# Mutating an antibody Fv against Cx9C motif-containing protein 4

The target is mitochondrial Cx9C motif-containing protein 4 from Saccharomyces cerevisiae.

Target sequence (residues unprefixed): MSNPCQKEACAIQDCLLSHQYDDAKCAKVIDQLYICCSKFYNDNGKDSRSPCCPLPSLLELKMKQRKLTPGDS

Starting Fv (heavy chain H: and light chain L:, each numbered sequentially): VH: QVQLVQSGAEVKKPGSSVKVSCKASGGTFIPPALHWVRQAPGQGLEWMGGIFLMAKKADYNQRFKGRVTITADESTSTAYMELSSLRSEDTAVYYCARLPGPVVGYDDDDYWGQGTLVTVSS VL: DIVMTQTPLSLSVTPGQPASISCRSSQSLKSILENTQLHWYLQKPGQSPQLLIYFNSNRESGVPDRFSGSGSGTDFTLKISRVEAEDVGVYYCMQQRRRPVTFGQGTKLEIK

Modelled complex:
């Protein structure tokens, strides 16, 4: 069994290991996690939790900083 | 809340190995990474390595170069740290811990195991 | 390796007075995610370390609001507005911007 957005979290870790933890080189896979987490909250409500996702208020801030469109259910 | 419970204190001779366990209870084996940090008597904290539990990929402090192996068994919710070729300088309390992730600002409680004293003496 | 340098290494404070602990990193701790990869821990006597502040300025659950973190780039400060007896212990800064993860040397806080 997997946690919501676990595939996206694993992709980030793979990318970080491959680039000596230079997260600037992993921005695209990090953005994909934020999009996944936005959809998770849209589908399940903001009281839902995944260990792979920031809390909703932090997620909203990060998506605005990254100029990302919230995921749709 | 998840608790990390570590195996008991050990006394070892130089040149031997030690394997410390860290069992998560009170929840699923959840944090993105589980880390090992040690503290020699009267000294500061030194990161040894960690494992990304979902992908079972370990990452090591190169200072320990080949002496540390970190593994996890999801079926028992237990992580392990094995340190080989022990020296007297390896005498320390060894902690397993969840540390804040570099990407995920998840606001769950940080938590550390109770520590495992490993004493290396001739 | 990113070197984390704390000052002072020891601090004696009268109860009710403020305290300030500095942490400097040898490289910037700011990530592309605008999170500063700097965290503060307290190790009370005989206990495991506990997280106080994560990503420079966010208090962990249950941490009193008399604790605050600030700074940017390479220069960071933990402040305690009114020191209480329960605040005794060793304070560590920690960075996760680059591997290996590194800690400052620690600042021992005592009550005068």
């Amino acid at each position: 069994m997997s946690n919501p957005c676990q595939k996206e979290a694993c992709a980030i870790q793979d990318c970080l290991l491959s680039h000596q933890y230079d997260d600037a080189k992993c921005a695209k896979v990090i953005d994909q996690l934020y999009i996944c987490c936005s959809k998770f909250y849209n589908d399940n409500g903001k009281d839902s939790r995944s260990p792979c996702c920031p809390l909703p208020s932090l997620l909203e801030l990060k998506m605005k900083q990254r100029k990302l469109t919230p995921g749709d259910s | 809340q998840v608790q990390l419970v570590q195996s008991g204190a050990e006394v070892k001779k130089p040149g031997s190995s030690v394997k410390v366990s860290c069992k998560a209870s009170g929840g699923t084996f959840i944090p993105p990474a589980l880390h090992w940090v040690r503290q020699a008597p009267g000294q500061g904290l030194e990161w040894m390595g960690g494992i990304f539990l979902m992908a079972k990929k370990a990452d090591y402090n190169q200072r320990f170069k080949g002496r540390v192996t970190i593994t996890a068994d999801e079926s028992t919710s237990t992580a392990y740290m094995e340190l080989s070729s022990l020296r007297s300088e390896d005498t320390a309390v060894y902690y397993c811990a969840r540390l804040p992730g570099p990407v995920v600002g998840y606001d769950d409680d940080d938590y550390w195991g109770q520590g495992t004293l490993v004493t290396v003496s001739s | 390796d990113i070197v984390m340098t704390q000052t002072p290494l020891s601090l004696s404070v009268t109860p009710g007075q403020p305290a300030s602990i500095s942490c400097r990193s040898s490289q910037s701790l700011k990530s592309i995610l605008e999170n500063t990869q700097l965290h503060w821990y307290l190790q009370k006597p005989g206990q495991s370390p506990q997280l106080l502040i994560y990503f420079n300025s966010n208090r962990e659950s249950g941490v009193p609001d008399r604790f605050s973190g600030s700074g940017s780039g390479t220069d960071f400060t933990l402040k305690i507005s009114r020191v209480e007896a329960e605040d005794v212990g060793v304070y560590y800064c920690m960075q996760q911007r680059r591997r290996p993860v590194t800690f400052g040397q620690g600042t021992k806080l005592e009550i005068k």

All structures and outcomes here are computed, so they are plausible predictions that no measurement has verified.

## Step 1: H:Ile30→Ser, H:Phe52→Tyr, L:Glu34→Gly

H:Phe52 in CDR-H2 rests on the helical Cys10 and Gln13. H:Ile30 has no lasting contact, and L:Glu34 only grazes Lys62.

The mutations are predicted to be tolerated without gain, so the starting design remains the incumbent. The tyrosine keeps both contacts, adds Ala9 and hydrogen-bonds to its backbone, while the serine brushes Pro51 and the glycine has no partner. The new bond may only repay the cost of desolvating the hydroxyl.

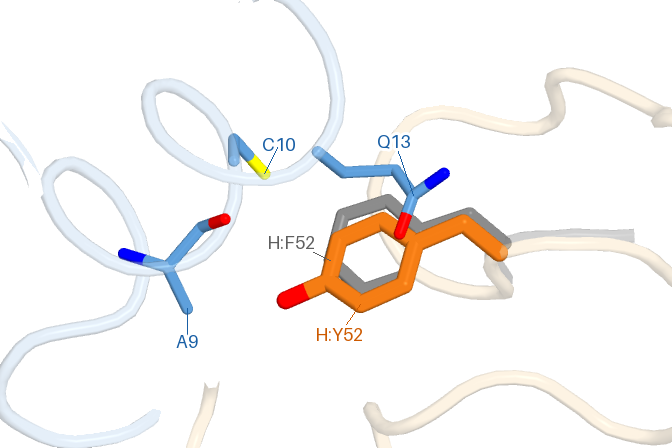
H:Phe52→Tyr, with the old side chain gray, the new one orange, and target residues Ala9, Cys10 and Gln13 blue. Each close-up shows one of several predicted models, with close polar atoms joined by dashes; the text counts only contacts that most of the models share.

## Step 2: H:Phe52→Gln, H:Asp59→Ile

This step replaces the ring over Cys10 and Gln13, along with H:Asp59, which lies against Leu17. Predicted affinity decreases, and the pair is dropped.

The glutamine hydrogen-bonds to Asp14 and the Cys10 backbone, and the isoleucine keeps Leu17. However, the Fv shifts and loses the salt bridges from H:Lys57 to Asp14 and L:Arg97 to Asp23, which probably outweighs the new bonds.

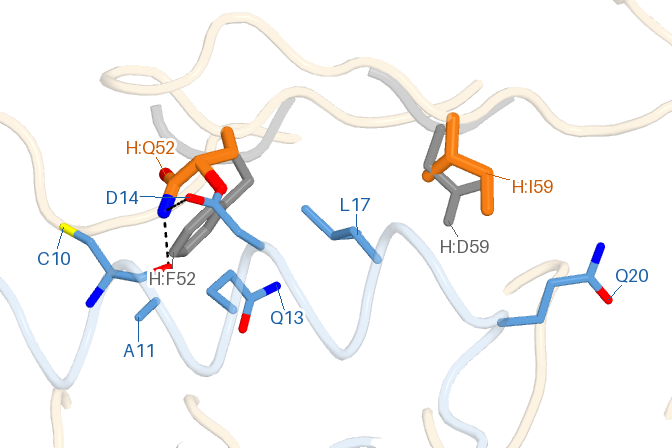
H:Phe52→Gln and H:Asp59→Ile near Cys10, Asp14 and Leu17, with the old binder superposed on the new pose.

## Step 3: H:Val104→Gly, L:Ile32→Gly, L:Leu33→Asn

H:Val104 in CDR-H3 covers Cys53 and Pro54, while in CDR-L1, L:Ile32 meets Asp23 and L:Leu33 meets Ile30. Without these aliphatic side chains, the variant scores level with the incumbent, which stays.

H:Gly104 makes little contact, but L:Gly32 forms backbone hydrogen bonds to Asp23 and Arg66, and L:Asn33 bonds to Tyr34. Polar contacts seem to compensate for lost packing.

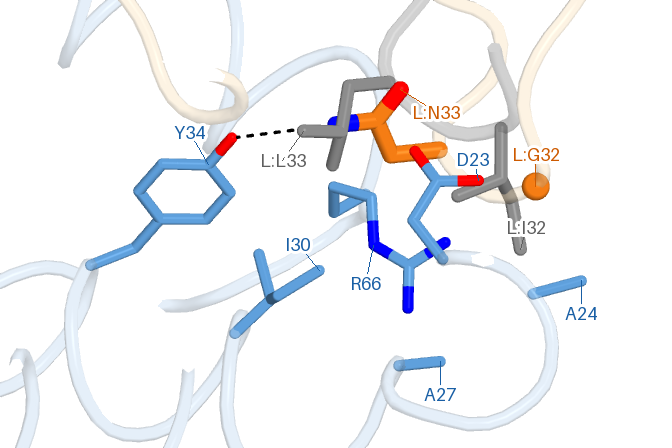
L:Ile32→Gly and L:Leu33→Asn beside Asp23, Ile30, Tyr34 and Arg66.

## Step 4: H:Phe52→Tyr, L:Leu33→Asn

The phenylalanine on Cys10 and Gln13 now changes together with the leucine on Ile30. Predicted affinity is essentially unchanged, and neither mutation is kept.

In a shifted pose, the tyrosine bonds to the Cys10 backbone and extends to Asp14 and Leu17, while the asparagine bonds to Arg66. L:Ile32 leaves Asp23, perhaps offsetting these gains.

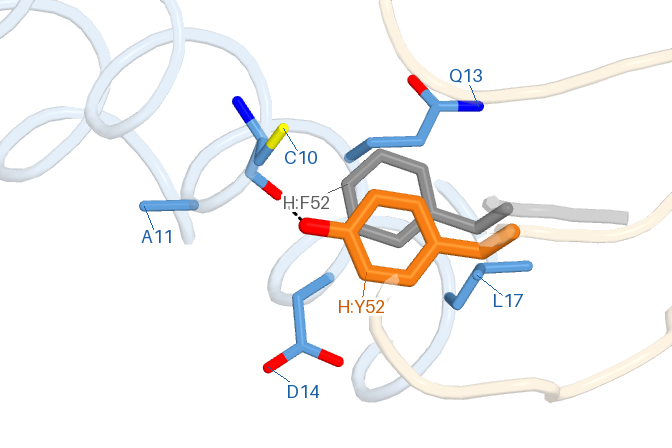
H:Phe52→Tyr near Cys10, Gln13, Asp14 and Leu17, with the old binder overlaid on the new pose.

## Step 5: H:Val104→Glu, H:Gly105→Tyr, L:Asn35→Asp

H:Val104 sits on Cys53 and Pro54, its neighbour H:Gly105 has no stable partner, and L:Asn35 just reaches Lys62. The combination is predicted to strengthen binding and becomes the incumbent.

H:Tyr105 settles against the target's Leu33 and Cys52, H:Glu104 lies along Leu58, and L:Asp35 forms a salt bridge with Lys62, although L:Leu33 loosens from Ile30. Burying a ring where there was no side chain and pairing the lysine's charge are both plausible contributors.

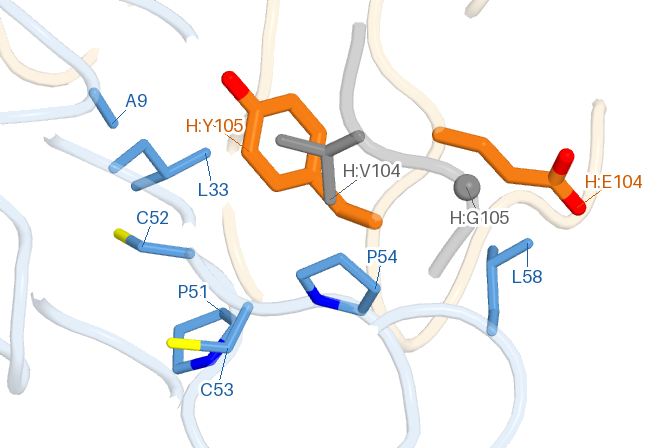
H:Gly105→Tyr and H:Val104→Glu among the target's Leu33, Cys52, Pro54 and Leu58.

## Step 6: H:Tyr106→Gln, L:Leu33→Trp, L:Gln96→Thr

H:Tyr106 contacts Arg49, Pro51 and Leu55, and its backbone pairs with that of Cys53. L:Leu33 skims a patch including Ile30, Tyr34, Gln65 and Arg66, and L:Gln96 is unengaged. The set is predicted to be tolerated, but does not displace the incumbent.

The tryptophan fills out that patch and bonds to Tyr34, whereas H:Gln106 retains only Leu55. A light-chain gain may be cancelling a CDR-H3 loss.

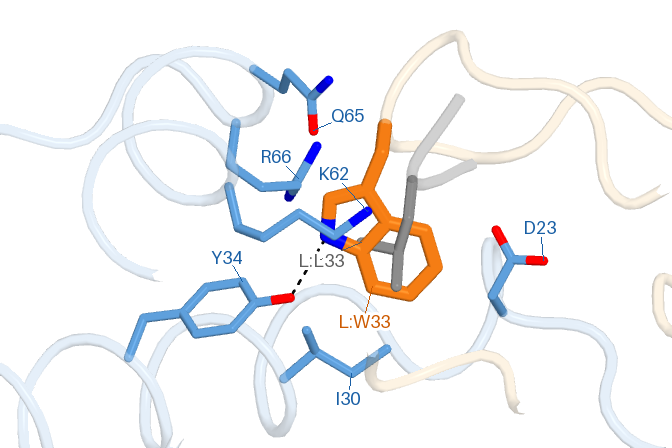
L:Leu33→Trp with Asp23, Ile30, Tyr34, Lys62, Gln65 and Arg66.

## Step 7: L:Leu33→Asn, L:Arg98→Leu

L:Leu33 still sits loosely on that patch, and L:Arg98 in CDR-L3 forms a salt bridge with Asp22. The double mutant is expected to be a stronger binder and is carried forward.

The asparagine fits against Gln65 and Arg66, hydrogen-bonding to the latter. L:Leu98 stays on Asp22 without the charge pair, and CDR-H3 gains contacts with Ile12, Leu16 and Asp23. Earlier sets containing this asparagine were neutral, so the benefit may depend on the leucine or on the mutations from step 5.

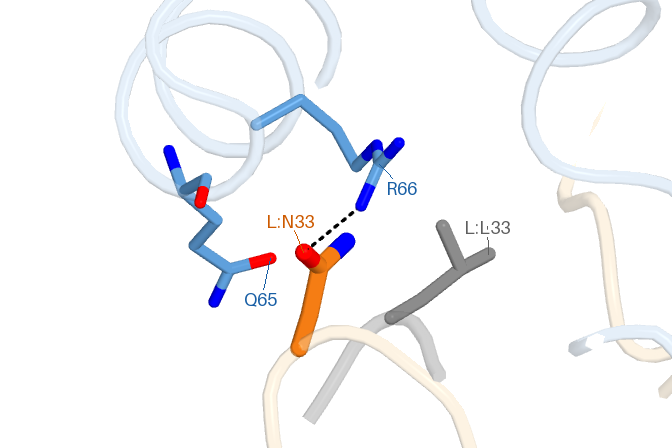
L:Leu33→Asn beside Gln65 and Arg66, with the old binder placed on the new pose.

## Step 8: H:Met54→Asn, H:Tyr106→Ala, L:Ile32→Gly

H:Met54 in CDR-H2 spans Gln6, Pro51 and Cys52. H:Tyr106 touches Pro51, and L:Ile32 contacts Asp23, Ala27 and Arg66. Shortening all three is predicted to be severely damaging, and the incumbent stands.

The asparagine merely grazes Cys10, the pose moves, and the Asp14 salt bridge breaks. The alanine meets Pro54 and Leu55, and backbone bonds join it to Cys53 and the glycine to Asp23, but these apparently cannot replace so much side-chain packing.

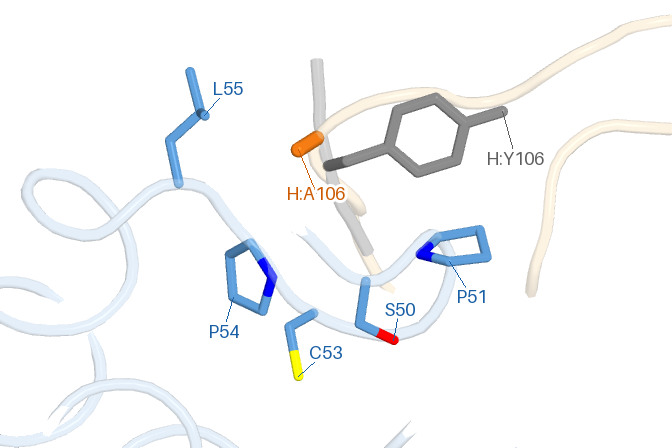
H:Tyr106→Ala alongside Pro51, Cys53, Pro54 and Leu55.

## Step 9: L:Ile32→His, L:Arg97→Tyr, L:Leu98→Gln

L:Arg97 pairs with both Asp22 and Asp23, flanked by L:Leu98 on Asp22 and L:Ile32 on Asp23, Ala27 and Arg66. The variant scores far below the incumbent and is discarded.

The tyrosine only brushes Tyr21 and Asp23, the glutamine disengages, and the histidine lies on Ala24. The Fv also reorients, disturbing CDR-H2. Losing the positive charge opposite the acidic pair is a likely cause, though it is not tested alone.

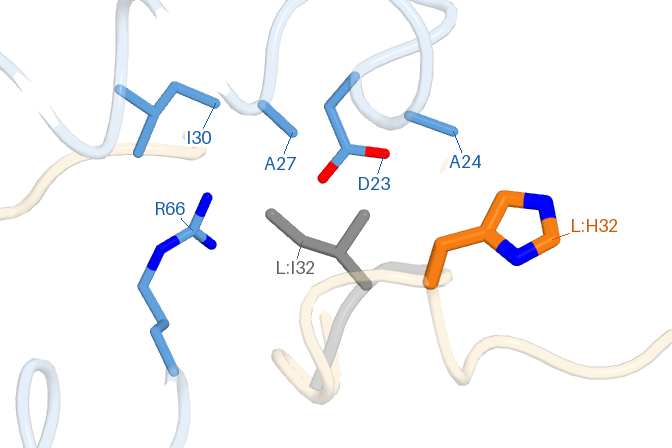
L:Ile32→His near Asp23, Ala24, Ala27 and Arg66.

## Step 10: H:Phe29→Lys, L:Ile32→Gln, L:Asn33→Tyr

H:Phe29 in CDR-H1 covers Arg49, Ser50 and Pro51, while L:Ile32 and L:Asn33 together hold Asp23, Ala27, Gln65 and Arg66. These mutations are predicted to weaken binding and are not retained.

The lysine finds no partner, possibly repelled by Arg49. The glutamine rests on Ala24 and Ala27, and the tyrosine touches Arg66 without the asparagine's hydrogen bond, so both chains may lose some grip.

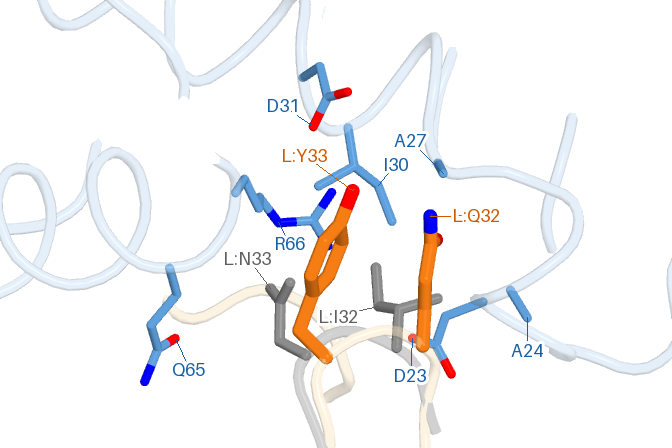
L:Ile32→Gln and L:Asn33→Tyr with Ala24, Ala27, Gln65 and Arg66.

## Step 11: H:Pro31→Val, H:Val103→Ile, H:Tyr106→Ala

H:Pro31 has no persistent contact, H:Val103 lies against the helical Ile12 and Ile30, and H:Tyr106 touches Pro51. Predicted affinity increases, making this the incumbent.

H:Ile103 keeps the same hydrophobic partners and may fill the space beside them better. H:Ala106 meets Leu55 and pairs backbone to backbone with Cys53. H:Val31 remains unengaged, so contacts do not explain any part it plays. The alanine also appeared in step 8, and cannot be credited on its own.

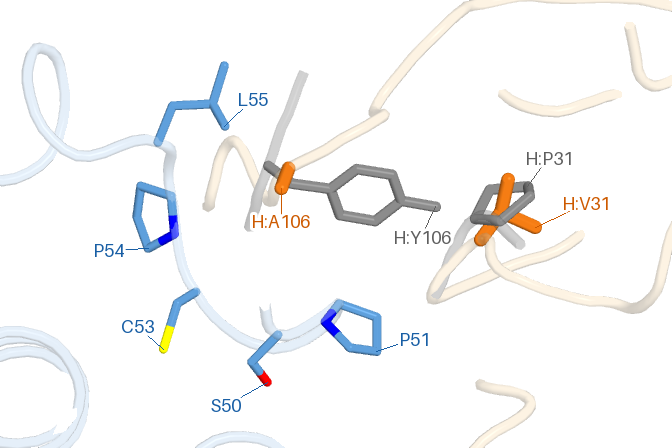
H:Tyr106→Ala and H:Pro31→Val, shown with Pro51, Cys53 and Leu55.

## Step 12: H:Phe52→Tyr, H:Met54→Asn, L:Glu34→Arg

H:Phe52 covers Ala9, Cys10 and Gln13, H:Met54 links Gln6 with Pro51 and Cys52, and L:Glu34 is free. The result is expected to be a weaker binder and is set aside.

The tyrosine moves toward Leu17 and bonds to Tyr21, and the arginine skims Lys62 and Gln65. The asparagine bonds to Gln6 but gives up Pro51 and Cys52. That loss, with the broken Asp14 salt bridge, probably contributes.

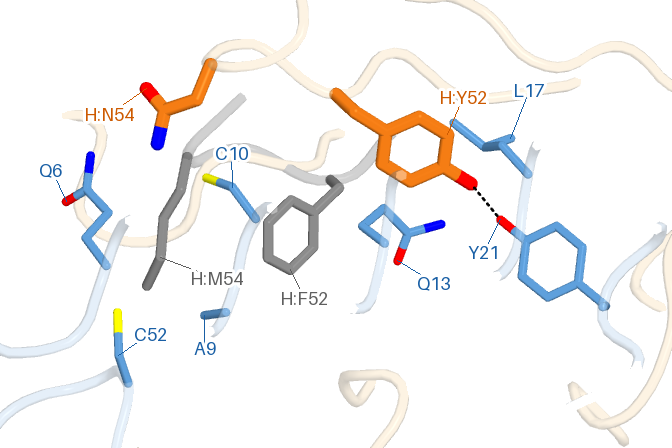
H:Phe52→Tyr and H:Met54→Asn among Gln6, Cys10, Gln13, Tyr21 and Cys52.

## Step 13: H:Phe52→His, H:Ala106→Tyr

The ring on Ala9, Cys10 and Gln13 becomes polar, and the alanine beside Cys53 and Leu55 reverts to tyrosine. Predicted affinity hardly moves, leaving the incumbent in place.

The histidine bonds to Gln13 and Tyr21. The tyrosine adds Arg49, Ser50 and Pro51 and preserves the Cys53 backbone bond, which therefore does not require alanine. H:Ile103 and H:Tyr105 lose some packing, perhaps balancing the gains.

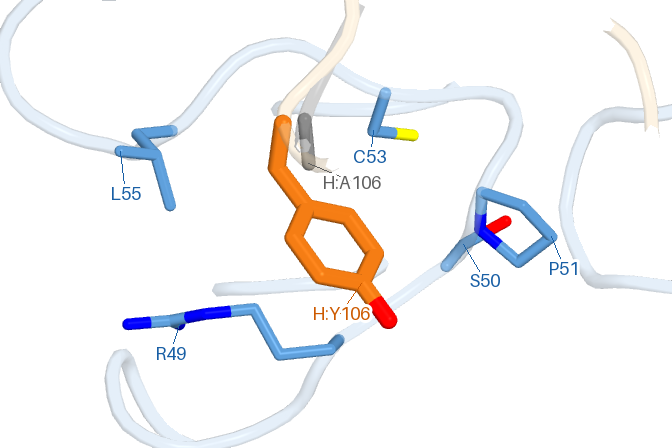
H:Ala106→Tyr beside Arg49, Ser50, Pro51, Cys53 and Leu55.

## Step 14: H:Phe52→Tyr, H:Ala55→Thr, L:Glu34→Arg

H:Phe52 starts on Ala9, Cys10 and Gln13, H:Ala55 grazes Cys10, and L:Glu34 has no partner. The variant scores slightly below the incumbent and is not adopted.

The tyrosine relocates to Leu17 and Tyr21, while the threonine and arginine only brush Asp14 and Gln65, respectively. The small cost may reflect lost packing on Ala9, Ile12 and Cys52.

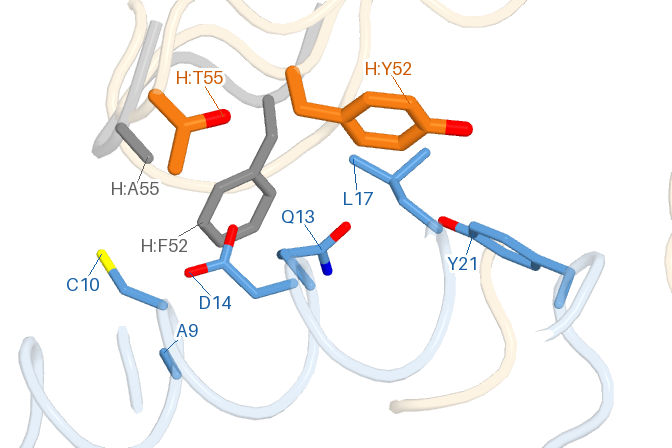
H:Phe52→Tyr and H:Ala55→Thr near Cys10, Asp14, Leu17 and Tyr21.

## Step 15: H:Met54→Asn, H:Glu104→Gly, L:Ile32→Ala

H:Met54 contacts Gln6, Pro51 and Cys52, H:Glu104 lies on Leu58, and L:Ile32 covers Asp23, Ala24 and Ala27. Predicted affinity decreases sharply, so the incumbent stays.

The asparagine and glycine make only glancing contacts, while the alanine keeps Ala24 and bonds through its backbone to Asp23. H:Tyr105 also comes away from the target's Ala9, Leu33 and Cys52, suggesting that its seating depends on the surrounding side chains.

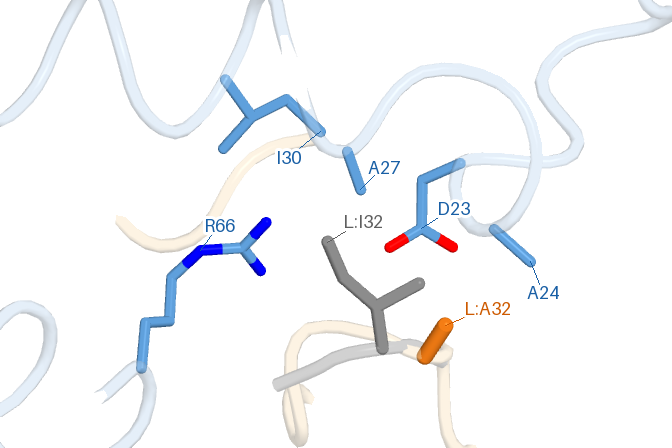
L:Ile32→Ala with Asp23, Ala24 and Ala27.

## Step 16: H:Phe52→Tyr, H:Leu53→Phe, L:Glu34→Arg

Of these residues, only H:Phe52 engages the target, at Ala9, Cys10 and Gln13. The set is predicted to be mildly damaging and is dropped.

The tyrosine lies along Gln13, Leu17 and Tyr21, and the other two stay unengaged. It hydrogen-bonds to Tyr21 as L:Arg99 loses its own bond there, an exchange that may leave lost packing on Ala9 and Cys52 uncompensated.

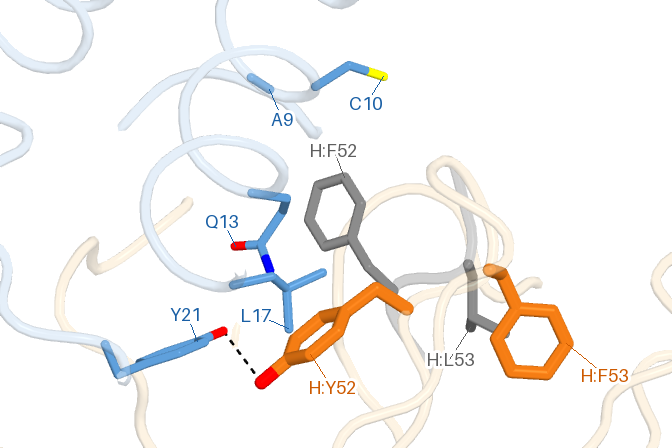
H:Phe52→Tyr and H:Leu53→Phe, shown with Ala9, Gln13, Leu17 and Tyr21.

## The final design and what the target wants

The best design is the incumbent from step 11. It carries H:Pro31→Val, H:Val103→Ile, H:Val104→Glu, H:Gly105→Tyr, H:Tyr106→Ala, L:Leu33→Asn, L:Asn35→Asp and L:Arg98→Leu. It scores far above the start, with moderate confidence in its predicted interface.

Final sequence: VH: QVQLVQSGAEVKKPGSSVKVSCKASGGTFIVPALHWVRQAPGQGLEWMGGIFLMAKKADYNQRFKGRVTITADESTSTAYMELSSLRSEDTAVYYCARLPGPIEYADDDDYWGQGTLVTVSS VL: DIVMTQTPLSLSVTPGQPASISCRSSQSLKSINEDTQLHWYLQKPGQSPQLLIYFNSNRESGVPDRFSGSGSGTDFTLKISRVEAEDVGVYYCMQQRLRPVTFGQGTKLEIK

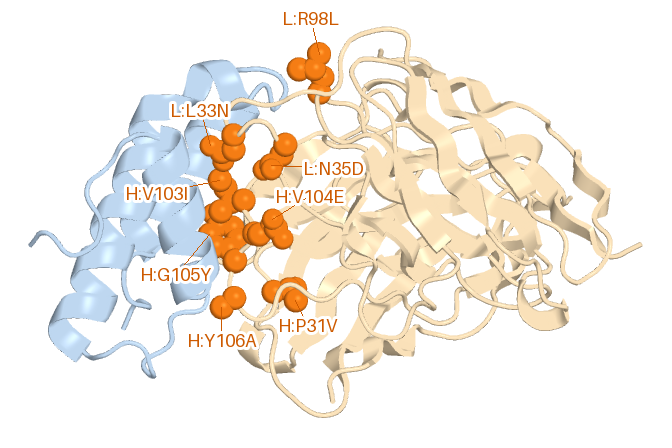
The final complex, with the target pale blue, the binder pale orange and side chains that differ from the start as orange spheres.

The predictions favor a CDR-H3 that covers the target's hydrophobic surface, with a branched aliphatic at H:103 against Ile12 and Ile30 and an aromatic at H:105 against Ala9, Leu33 and Cys52. H:Glu104 reaches Leu58, and either alanine or tyrosine at H:106 allows backbone pairing with Cys53.

In CDR-H2 they favor phenylalanine at H:52 and methionine at H:54. Sets with tyrosine or histidine at H:52 are neutral at best, though every tyrosine set that scores lower also carries L:Glu34→Arg.

They also favor complementary charges: H:Lys57 for Asp14, L:Arg97 for Asp22 and Asp23, and L:Asp35 for Lys62. The charge at L:98 appears dispensable. L:Arg99 holds Gln20 and Tyr21, L:Gln37 bonds to Asp23, and a small amide suits L:33, which bonds to Tyr34 in the final model. Isoleucine is the safer choice at L:32, since replacing it is tolerated only in step 3.

The predictions disfavor sets that put asparagine at H:54, break the salt bridges to Asp14 or Asp23, or swap the ring at H:29 for lysine. Because the mutations always come in groups, each single-position preference remains an inference.